# Minibinder design against a Paenibacillus GCN5-like N-acetyltransferase

Target sequence: MQIRKAMAGDAPGIARVHVDSWRTTYQGIVSDTYLSGLSVQARQNMWEHAIGHLTDDKCIYVAVRDTGEITGFAMGGPSRSEQFPKRAELYALYLLSTVQGQGLGSKLVSHVMEHSKSFGHTNMLVWVLKGNRALQFYRRTGAIIVGEKEIEIGGEPHTEIAMEWGQLSL

Starting binder: MEKINFKGMYSDETLIEVYEEIHELFEKLLIQGARGDNYNEELMQLTLKNLDEAEEEMRAQGLSKYIKR

The two are predicted to dock like this:
Amino acid sequence: MQIRKAMAGDAPGIARVHVDSWRTTYQGIVSDTYLSGLSVQARQNMWEHAIGHLTDDKCIYVAVRDTGEITGFAMGGPSRSEQFPKRAELYALYLLSTVQGQGLGSKLVSHVMEHSKSFGHTNMLVWVLKGNRALQFYRRTGAIIVGEKEIEIGGEPHTEIAMEWGQLSL
Amino acid sequence: MEKINFKGMYSDETLIEVYEEIHELFEKLLIQGARGDNYNEELMQLTLKNLDEAEEEMRAQGLSKYIKR
């Protein structure tokens, strides 16, 4: 399993991982109607645009089998949270359930941290939906809870928890 | 966002400001979609079209150094 920067042809694989991982991660947390309505094609279009237009201060990394199958991805860049300015943010981290528990999540996060450090950031934020098992993963990698906010998904209220890694110089 | 006509319509300063607003909207839409929030495909397609055309006009006006990469 190799980790590398996303390339133009990766958008279909990233989109599949994105939709499949949302459905497995958020079942029982986000409405079944919302999850069943997710479009792989809409996500593919989004990721094609992202790869084609991403500025240097942002990054997308993929986990790729020797076969070329994309099994996970992460995206990061400058924080867009008004509550937490002037730091990095992990915008997305998704892995197929079949490859979880193999250290790939930590490797993807480390690549985003390295990119963020090269742009002068010393902290990295992530928002985690309440009830998402990823909260424990982020905690085990050294992130601590620093806040929360309310958001809406599919017309329903949800709580997001802000977690943060400090000292990206590691 | 509506389709924007850029050709010959803006001073250098105004074109840079309009470009930066379009680029900010692009980033907002992208990051919302990456997090799994509601993704507005139609608005993103329009935003990218306006962004490409703004960049083309910026190059024509000698403003390439202001194009984000």
């Amino acid at each position: 399993m190799q980790i590398r920067k996303a390339m133009a042809g990766d958008a279909p694989g990233i989109a599949r991982v994105h939709v499949d991982s949302w459905r497995t991660t958020y079942q029982g947390i986000v409405s079944d109607t919302y999850l069943s309505g997710l479009s792989v094609q809409a996500r593919q279009n989004m990721w094609e645009h992202a790869i084609g237009h991403l500025t240097d201060d942002k990054c997308i990394y993929v986990a790729v089998r020797d076969t070329g199958e994309i099994t996970g991805f992460a995206m990061g860049g400058p924080s867009r949270s008004e509550q937490f300015p002037k730091r990095a943010e992990l915008y997305a981290l998704y892995l197929l359930s079949t490859v979880q528990g193999q250290g790939l999540g930590s490797k993807l996060v480390s690549h985003v941290m390295e990119h963020s450090k090269s742009f002068g950031h010393t902290n990295m934020l992530v928002w985690v939906l309440k009830g998402n098992r990823a909260l424990q993963f982020y905690r085990r990698t050294g992130a601590i809870i620093v806040g929360e906010k309310e958001i809406e998904i599919g017309g329903e209220p949800h709580t997001e928890i802000a977690m943060e890694w400090g000292q990206l110089s590691l | 966002m509506e389709k924007i006509n850029f050709k010959g319509m803006y001073s250098d300063e105004t074109l840079i400001e309009v470009y930066e607003e379009i680029h900010e909207l692009f980033e907002k839409l992208l990051i919302q979609g990456a997090r799994g929030d509601n993704y507005n495909e139609e608005l993103m397609q329009l935003t990218l079209k306006n962004l490409d055309e703004a960049e083309e006009e910026m190059r024509a006006q000698g403003l390439s150094k202001y194009i984000k990469r």

All structures and mutation effects here were computed, and none was measured at the bench.

## The first helix and the loop after it

Round 1 paired Gly33→Thr with Asp37→Met, and the modelled likelihood of binding stayed about the same. Both original residues had only grazed the target. Thr33 packed against the target's Arg43 and Met46, and Met37 against its Ile151 and Glu160, but the binder's Tyr39 lost its contact with Met46. The starting design remained the incumbent.

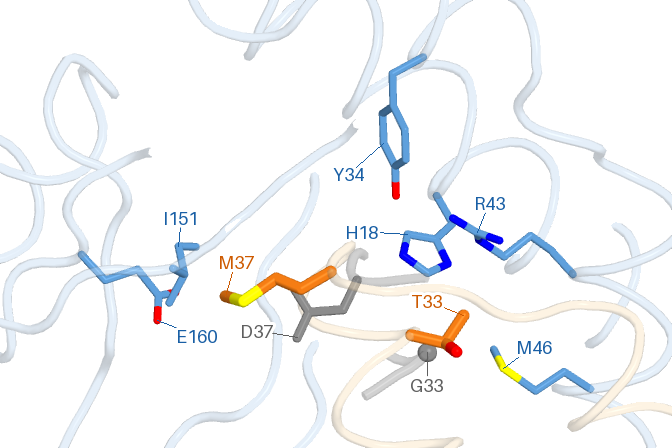
Gly33→Thr and Asp37→Met, with old side chains in gray, new ones in orange, and target residues including Arg43, Met46, Ile151 and Glu160 in blue. The close-ups each come from a single predicted structure, whose polar contacts are dashed; the text counts only contacts that most of the models share.

In round 2, Phe26→Leu made no real difference to the prediction and was not kept. Leucine lay against the target's His53 as phenylalanine had, suggesting that this helix position did not need an aromatic ring.

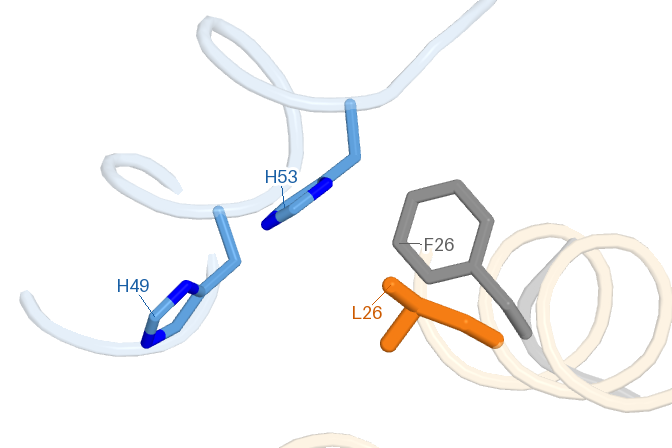
Phe26→Leu beside the target's His49 and His53.

Round 3 tried Tyr39→Glu in the loop, giving a design less likely to bind, by the model. Tyrosine had rested on the target's Met46. Glutamate instead hydrogen-bonded to the backbone of the target's Gly154 and Gly155, close to its Glu152. Trading nonpolar packing for a like-charge neighbour probably cost more than those bonds returned, and Tyr39 stayed.

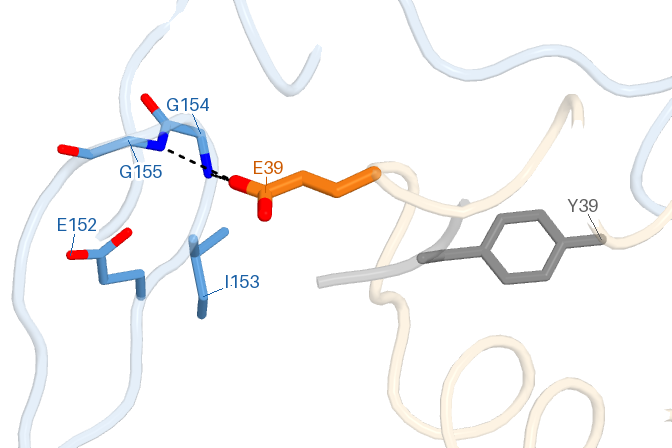
Tyr39→Glu near target residues Glu152 to Gly155, with the old binder overlaid on the new pose.

Ile31→Ala and Asn38→Leu came together in round 4, and the model judged binding less likely. Ile31 had packed against the target's Arg80 and Tyr91, while Asn38 had only brushed its Tyr34. The mutant could not be placed reliably on the target and was dropped. Losing isoleucine's bulk is a plausible cause, but neither mutation was tested alone.

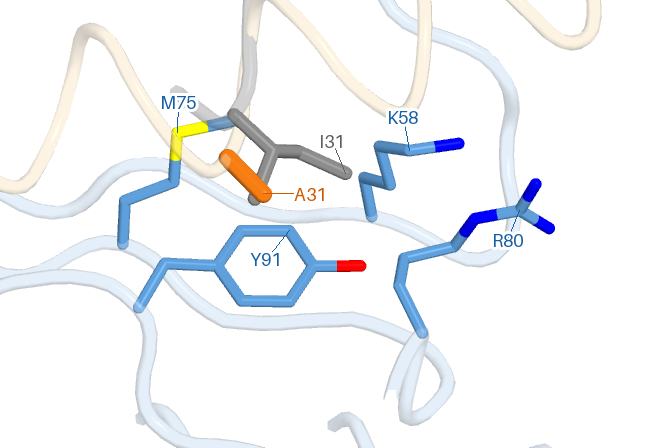
Ile31→Ala among the target's Lys58, Met75, Arg80 and Tyr91.

## The second helix

Round 5, Glu41→Asp, left the predicted chance of binding essentially unchanged. Glutamate had skimmed the target helix around Ala42 and Met46. The shorter aspartate hydrogen-bonded to the target's Asn45, but an exposed polar bond competes with water and may be worth little. The incumbent stood.

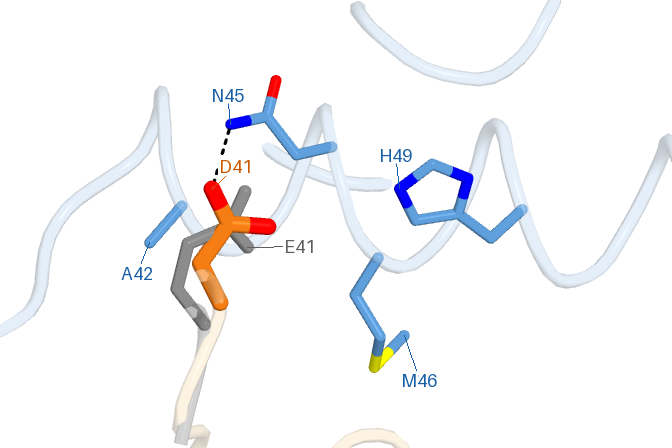
Glu41→Asp facing the target's Ala42, Asn45, Met46 and His49.

With Gln45→Tyr in round 6, the binder was about as likely to bind as before, by the model. Neither side chain touched the target consistently in this background, which fits the lack of effect. Gln45 was retained.

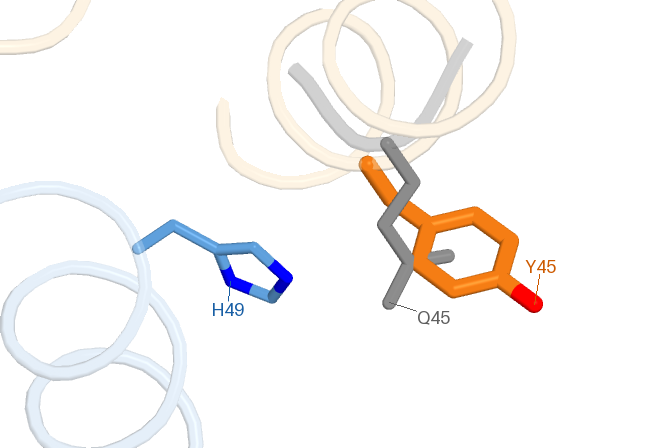
Gln45→Tyr near the target's His49.

## Binder positions 26 and 35

Round 7 combined Phe26→Asn with Arg35→Ile and came out less likely to bind in the model. Asn26 gave up the contact with the target's His53. Arg35, at the end of the first helix, had lain against the target's Tyr91 and Trp127 and formed a salt bridge with its Glu160. Isoleucine still reached Tyr91 but lost the other two. This round could not apportion the loss, and both mutations were discarded.

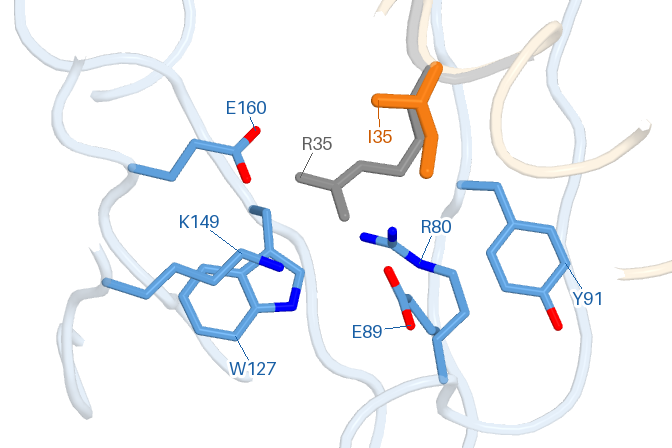
Arg35→Ile amid the target's Arg80, Glu89, Tyr91, Trp127, Lys149 and Glu160.

Phe26→Ala, in round 8, had no clear effect on modelled binding and was not adopted. Alanine made no lasting contact with the target, so phenylalanine's packing on His53 appeared dispensable. That pointed to Arg35→Ile as the likelier problem in round 7, although asparagine need not behave like alanine.

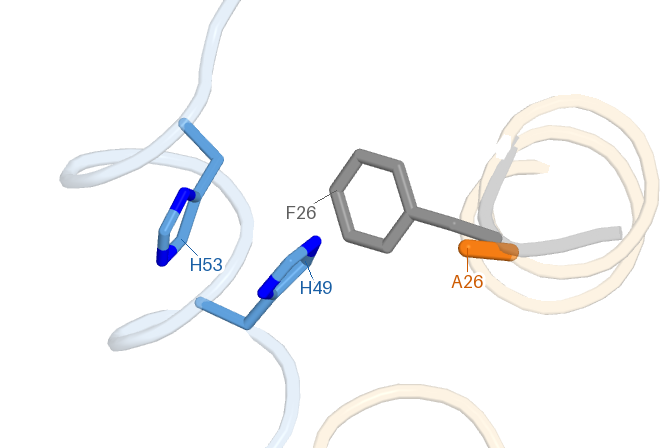
Phe26→Ala opposite the target's His49 and His53.

Round 9 repeated Phe26→Ala alongside Lys68→Leu, and the prediction again stayed level. Ala26 only brushed the target's His49. Lys68, in the binder's tail, had been at the fringe of the target's Thr55, and leucine found no regular partner. Little seemed to depend on either site, and the incumbent was unchanged.

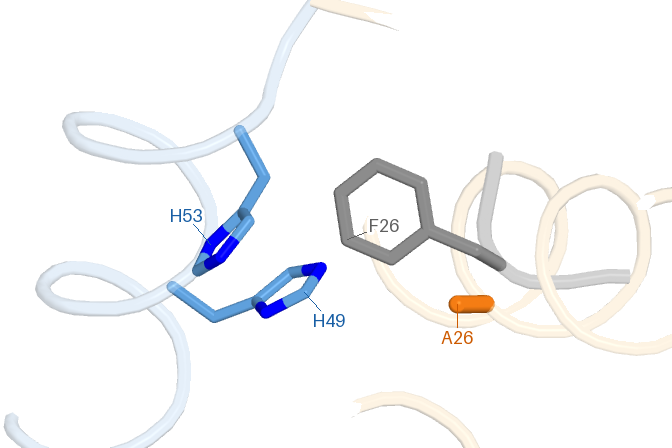
Phe26→Ala with the target's His49 and His53.

Round 10 tested Arg35→Trp alone, which lowered the modelled likelihood of binding. Tryptophan packed against the target's Glu160 and hydrogen-bonded to it, but the salt bridge went, as did the packing on Tyr91 and Trp127. Arginine, which was kept, probably suited this site because it can lie along aromatic rings while presenting a positive charge.

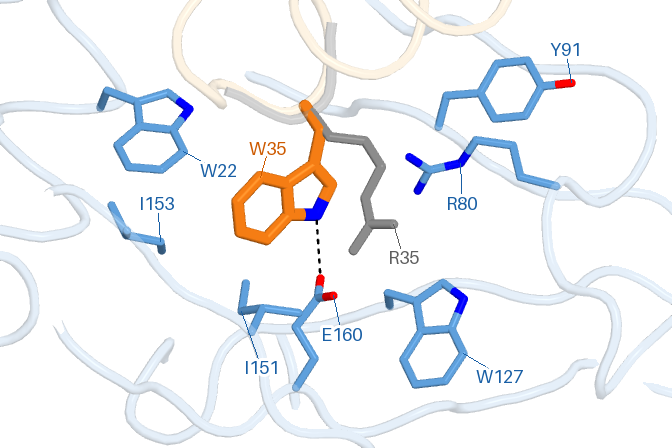
Arg35→Trp surrounded by the target's Trp22, Tyr91, Trp127, Ile151 and Glu160.

## Along the first helix

Round 11 introduced Lys28→Glu, and the design was more likely to bind, by the model. Lysine had sat just within reach of the target's Arg80, also positive. Glutamate formed a salt bridge with it, while the binder's Glu24 lost its own. Replacing a like charge with an opposite one plausibly explains the gain, though the binder's Asp37 also picked up a salt bridge with the target's Lys149. This design became the incumbent.

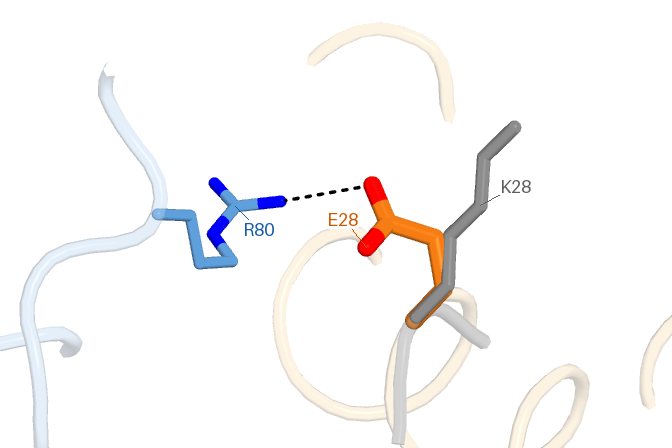
Lys28→Glu next to the target's Arg80.

After Phe26→Ile in round 12, predicted binding was less likely. Phe26 had by now settled against the target's His49 and Ala50, whereas isoleucine held no contact, and the binder's Leu30 came away from the target's Trp47 and Met75. Since alanine had been tolerated earlier, isoleucine's branched shape may have disturbed neighbouring packing, or the ring may have mattered more in this background. Phe26 stayed.

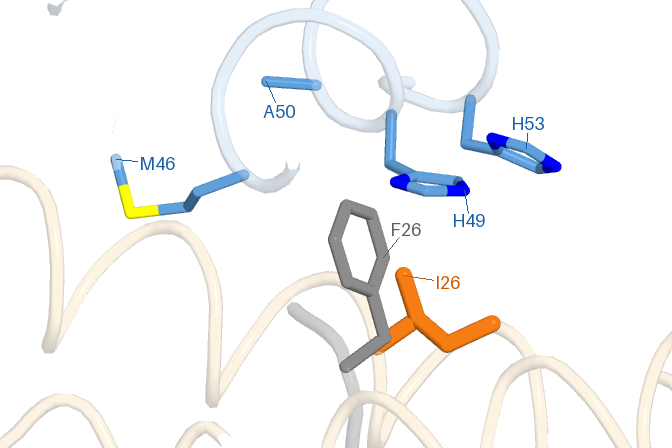
Phe26→Ile by the target's Met46, His49, Ala50 and His53.

Round 13 made Ile16→Lys, which the model rated more likely to bind. Neither residue had a stable contact with the target. Elsewhere, the binder's Glu24 and Glu27 gained salt bridges with the target's Arg80, while Arg35 lost its bridge to Glu160. These mixed shifts offered no clear explanation. Lys16 joined Glu28 in the incumbent.

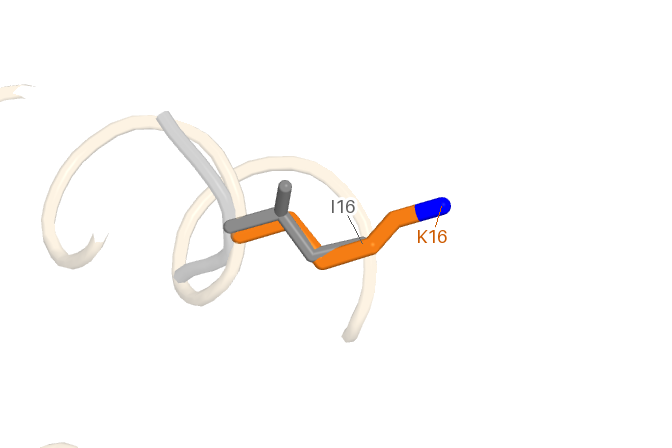
Ile16→Lys, with no target residue near enough to draw.

## Along the second helix

Gln61→Arg, in round 14, made binding less likely according to the model and was rejected. This position was also out of contact before and after. The binder's Asp52 lost its hold on the target's His49, and Glu27 its salt bridge to Arg80, though Arg35 regained Glu160. The effect was presumably indirect.

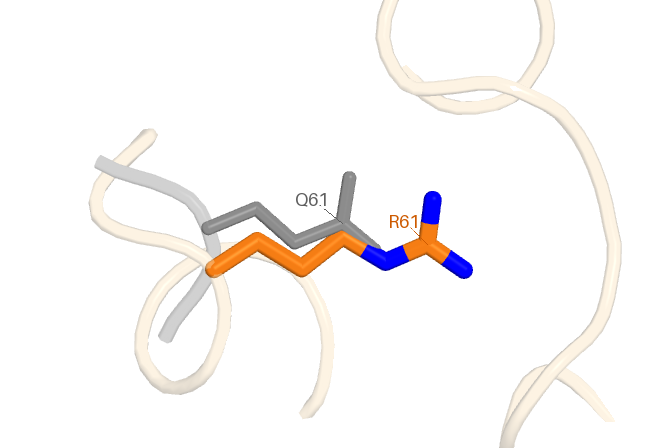
Gln61→Arg, with no target residue within drawing range.

Round 15 tried Gln45→Met, and the result was far less likely to bind, by the model. In this incumbent, Gln45 packed on the target's Ala42 and hydrogen-bonded to both its backbone and the target's Asn45. Methionine could not replace those bonds and merely grazed the target's His49. Glutamine had apparently become an anchor since round 6, when it was unengaged and tyrosine cost nothing. It was retained.

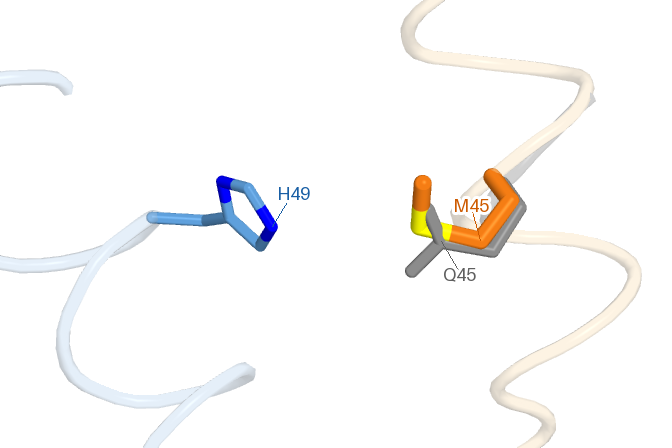
Gln45→Met near the target's His49, with the old binder superimposed on the new pose.

## The first helix's edges and the loop

Round 16 brought together His23→Phe and Asp37→Ala, raising the modelled chance of binding. Phe23 packed against the target's His53, which histidine had scarcely reached. Asp37 had formed a salt bridge with the target's Lys149 but also sat near its negative Glu160. Alanine removed both interactions and kept the packing on Ile151, and the binder's Arg35 recovered its bridge to Glu160. Better ring packing, relief of repulsion or both may have helped. Both mutations entered the incumbent.

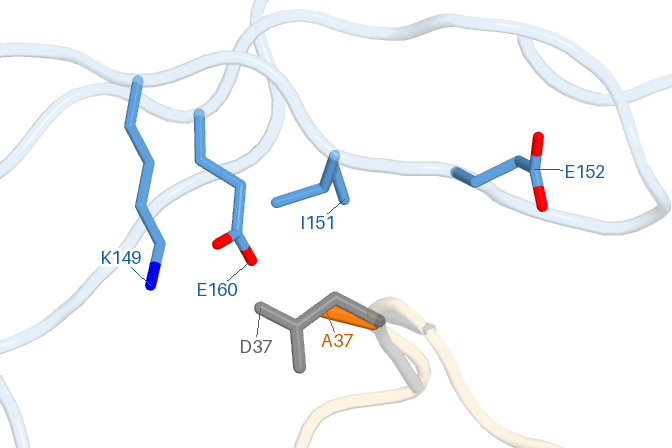
Asp37→Ala beside the target's Lys149, Ile151, Glu152 and Glu160.

In round 17, Gly33→Trp left the design much less likely to bind in the model and was dropped. Glycine's backbone had hydrogen-bonded to the target's Arg43. Tryptophan packed on the target's Ala42, Arg43 and Met46, but that bond disappeared, and the binder's Ala37, Asn38 and Tyr39 lost contacts with Ile151, Glu152 and Arg43, respectively. Threonine had been tolerated in round 1, so the much larger ring probably pushed the loop away.

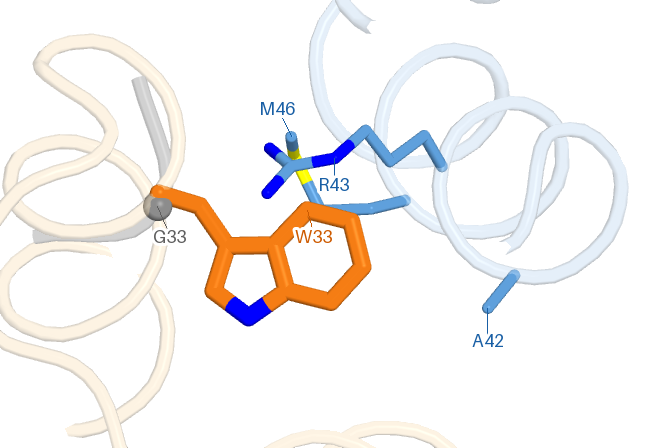
Gly33→Trp against the target's Ala42, Arg43 and Met46.

## The interface as a whole

The best design was the incumbent from round 16, carrying Ile16→Lys, His23→Phe, Lys28→Glu and Asp37→Ala. By the model, it was far more likely to bind than the starting binder, and its interface was predicted with confidence.

Final binder: MEKINFKGMYSDETLKEVYEEIFELFEELLIQGARGANYNEELMQLTLKNLDEAEEEMRAQGLSKYIKR

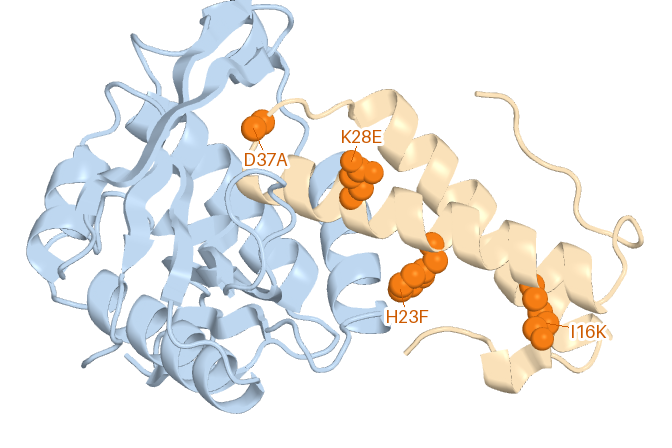
The final complex, with the target in pale blue, the binder in pale orange and side chains that differ from the start as orange spheres.

The predictions favored a nonpolar face on the binder's first helix: Phe23 on the target's His53, Leu30 on Met46, Ala50 and Met75, Ile31 on Arg80 and Tyr91, and Ala34 on Trp47. They preferred arginine at binder position 35, lying against the target's Tyr91 and Trp127 and pairing with its Glu89 and Glu160. Glutamate beat lysine at position 28, although its salt bridge to the target's Arg80 was not among the final contacts. Lysine was preferred at position 16 for unclear reasons.

Around the binder's loop, the model favored a small residue at 33, tyrosine at 39 against the target's Arg43 and Met46, and, in combination with Phe23, alanine at 37 against Ile151. On the second helix, it favored Gln45 for its hydrogen bonds to the target's Ala42 and Asn45.

The predictions argued against tryptophan at binder position 33, acids near the target's Glu152 and possibly Glu160, nonpolar replacements for Arg35, methionine in place of an engaged Gln45, isoleucine at 26 and arginine at 61.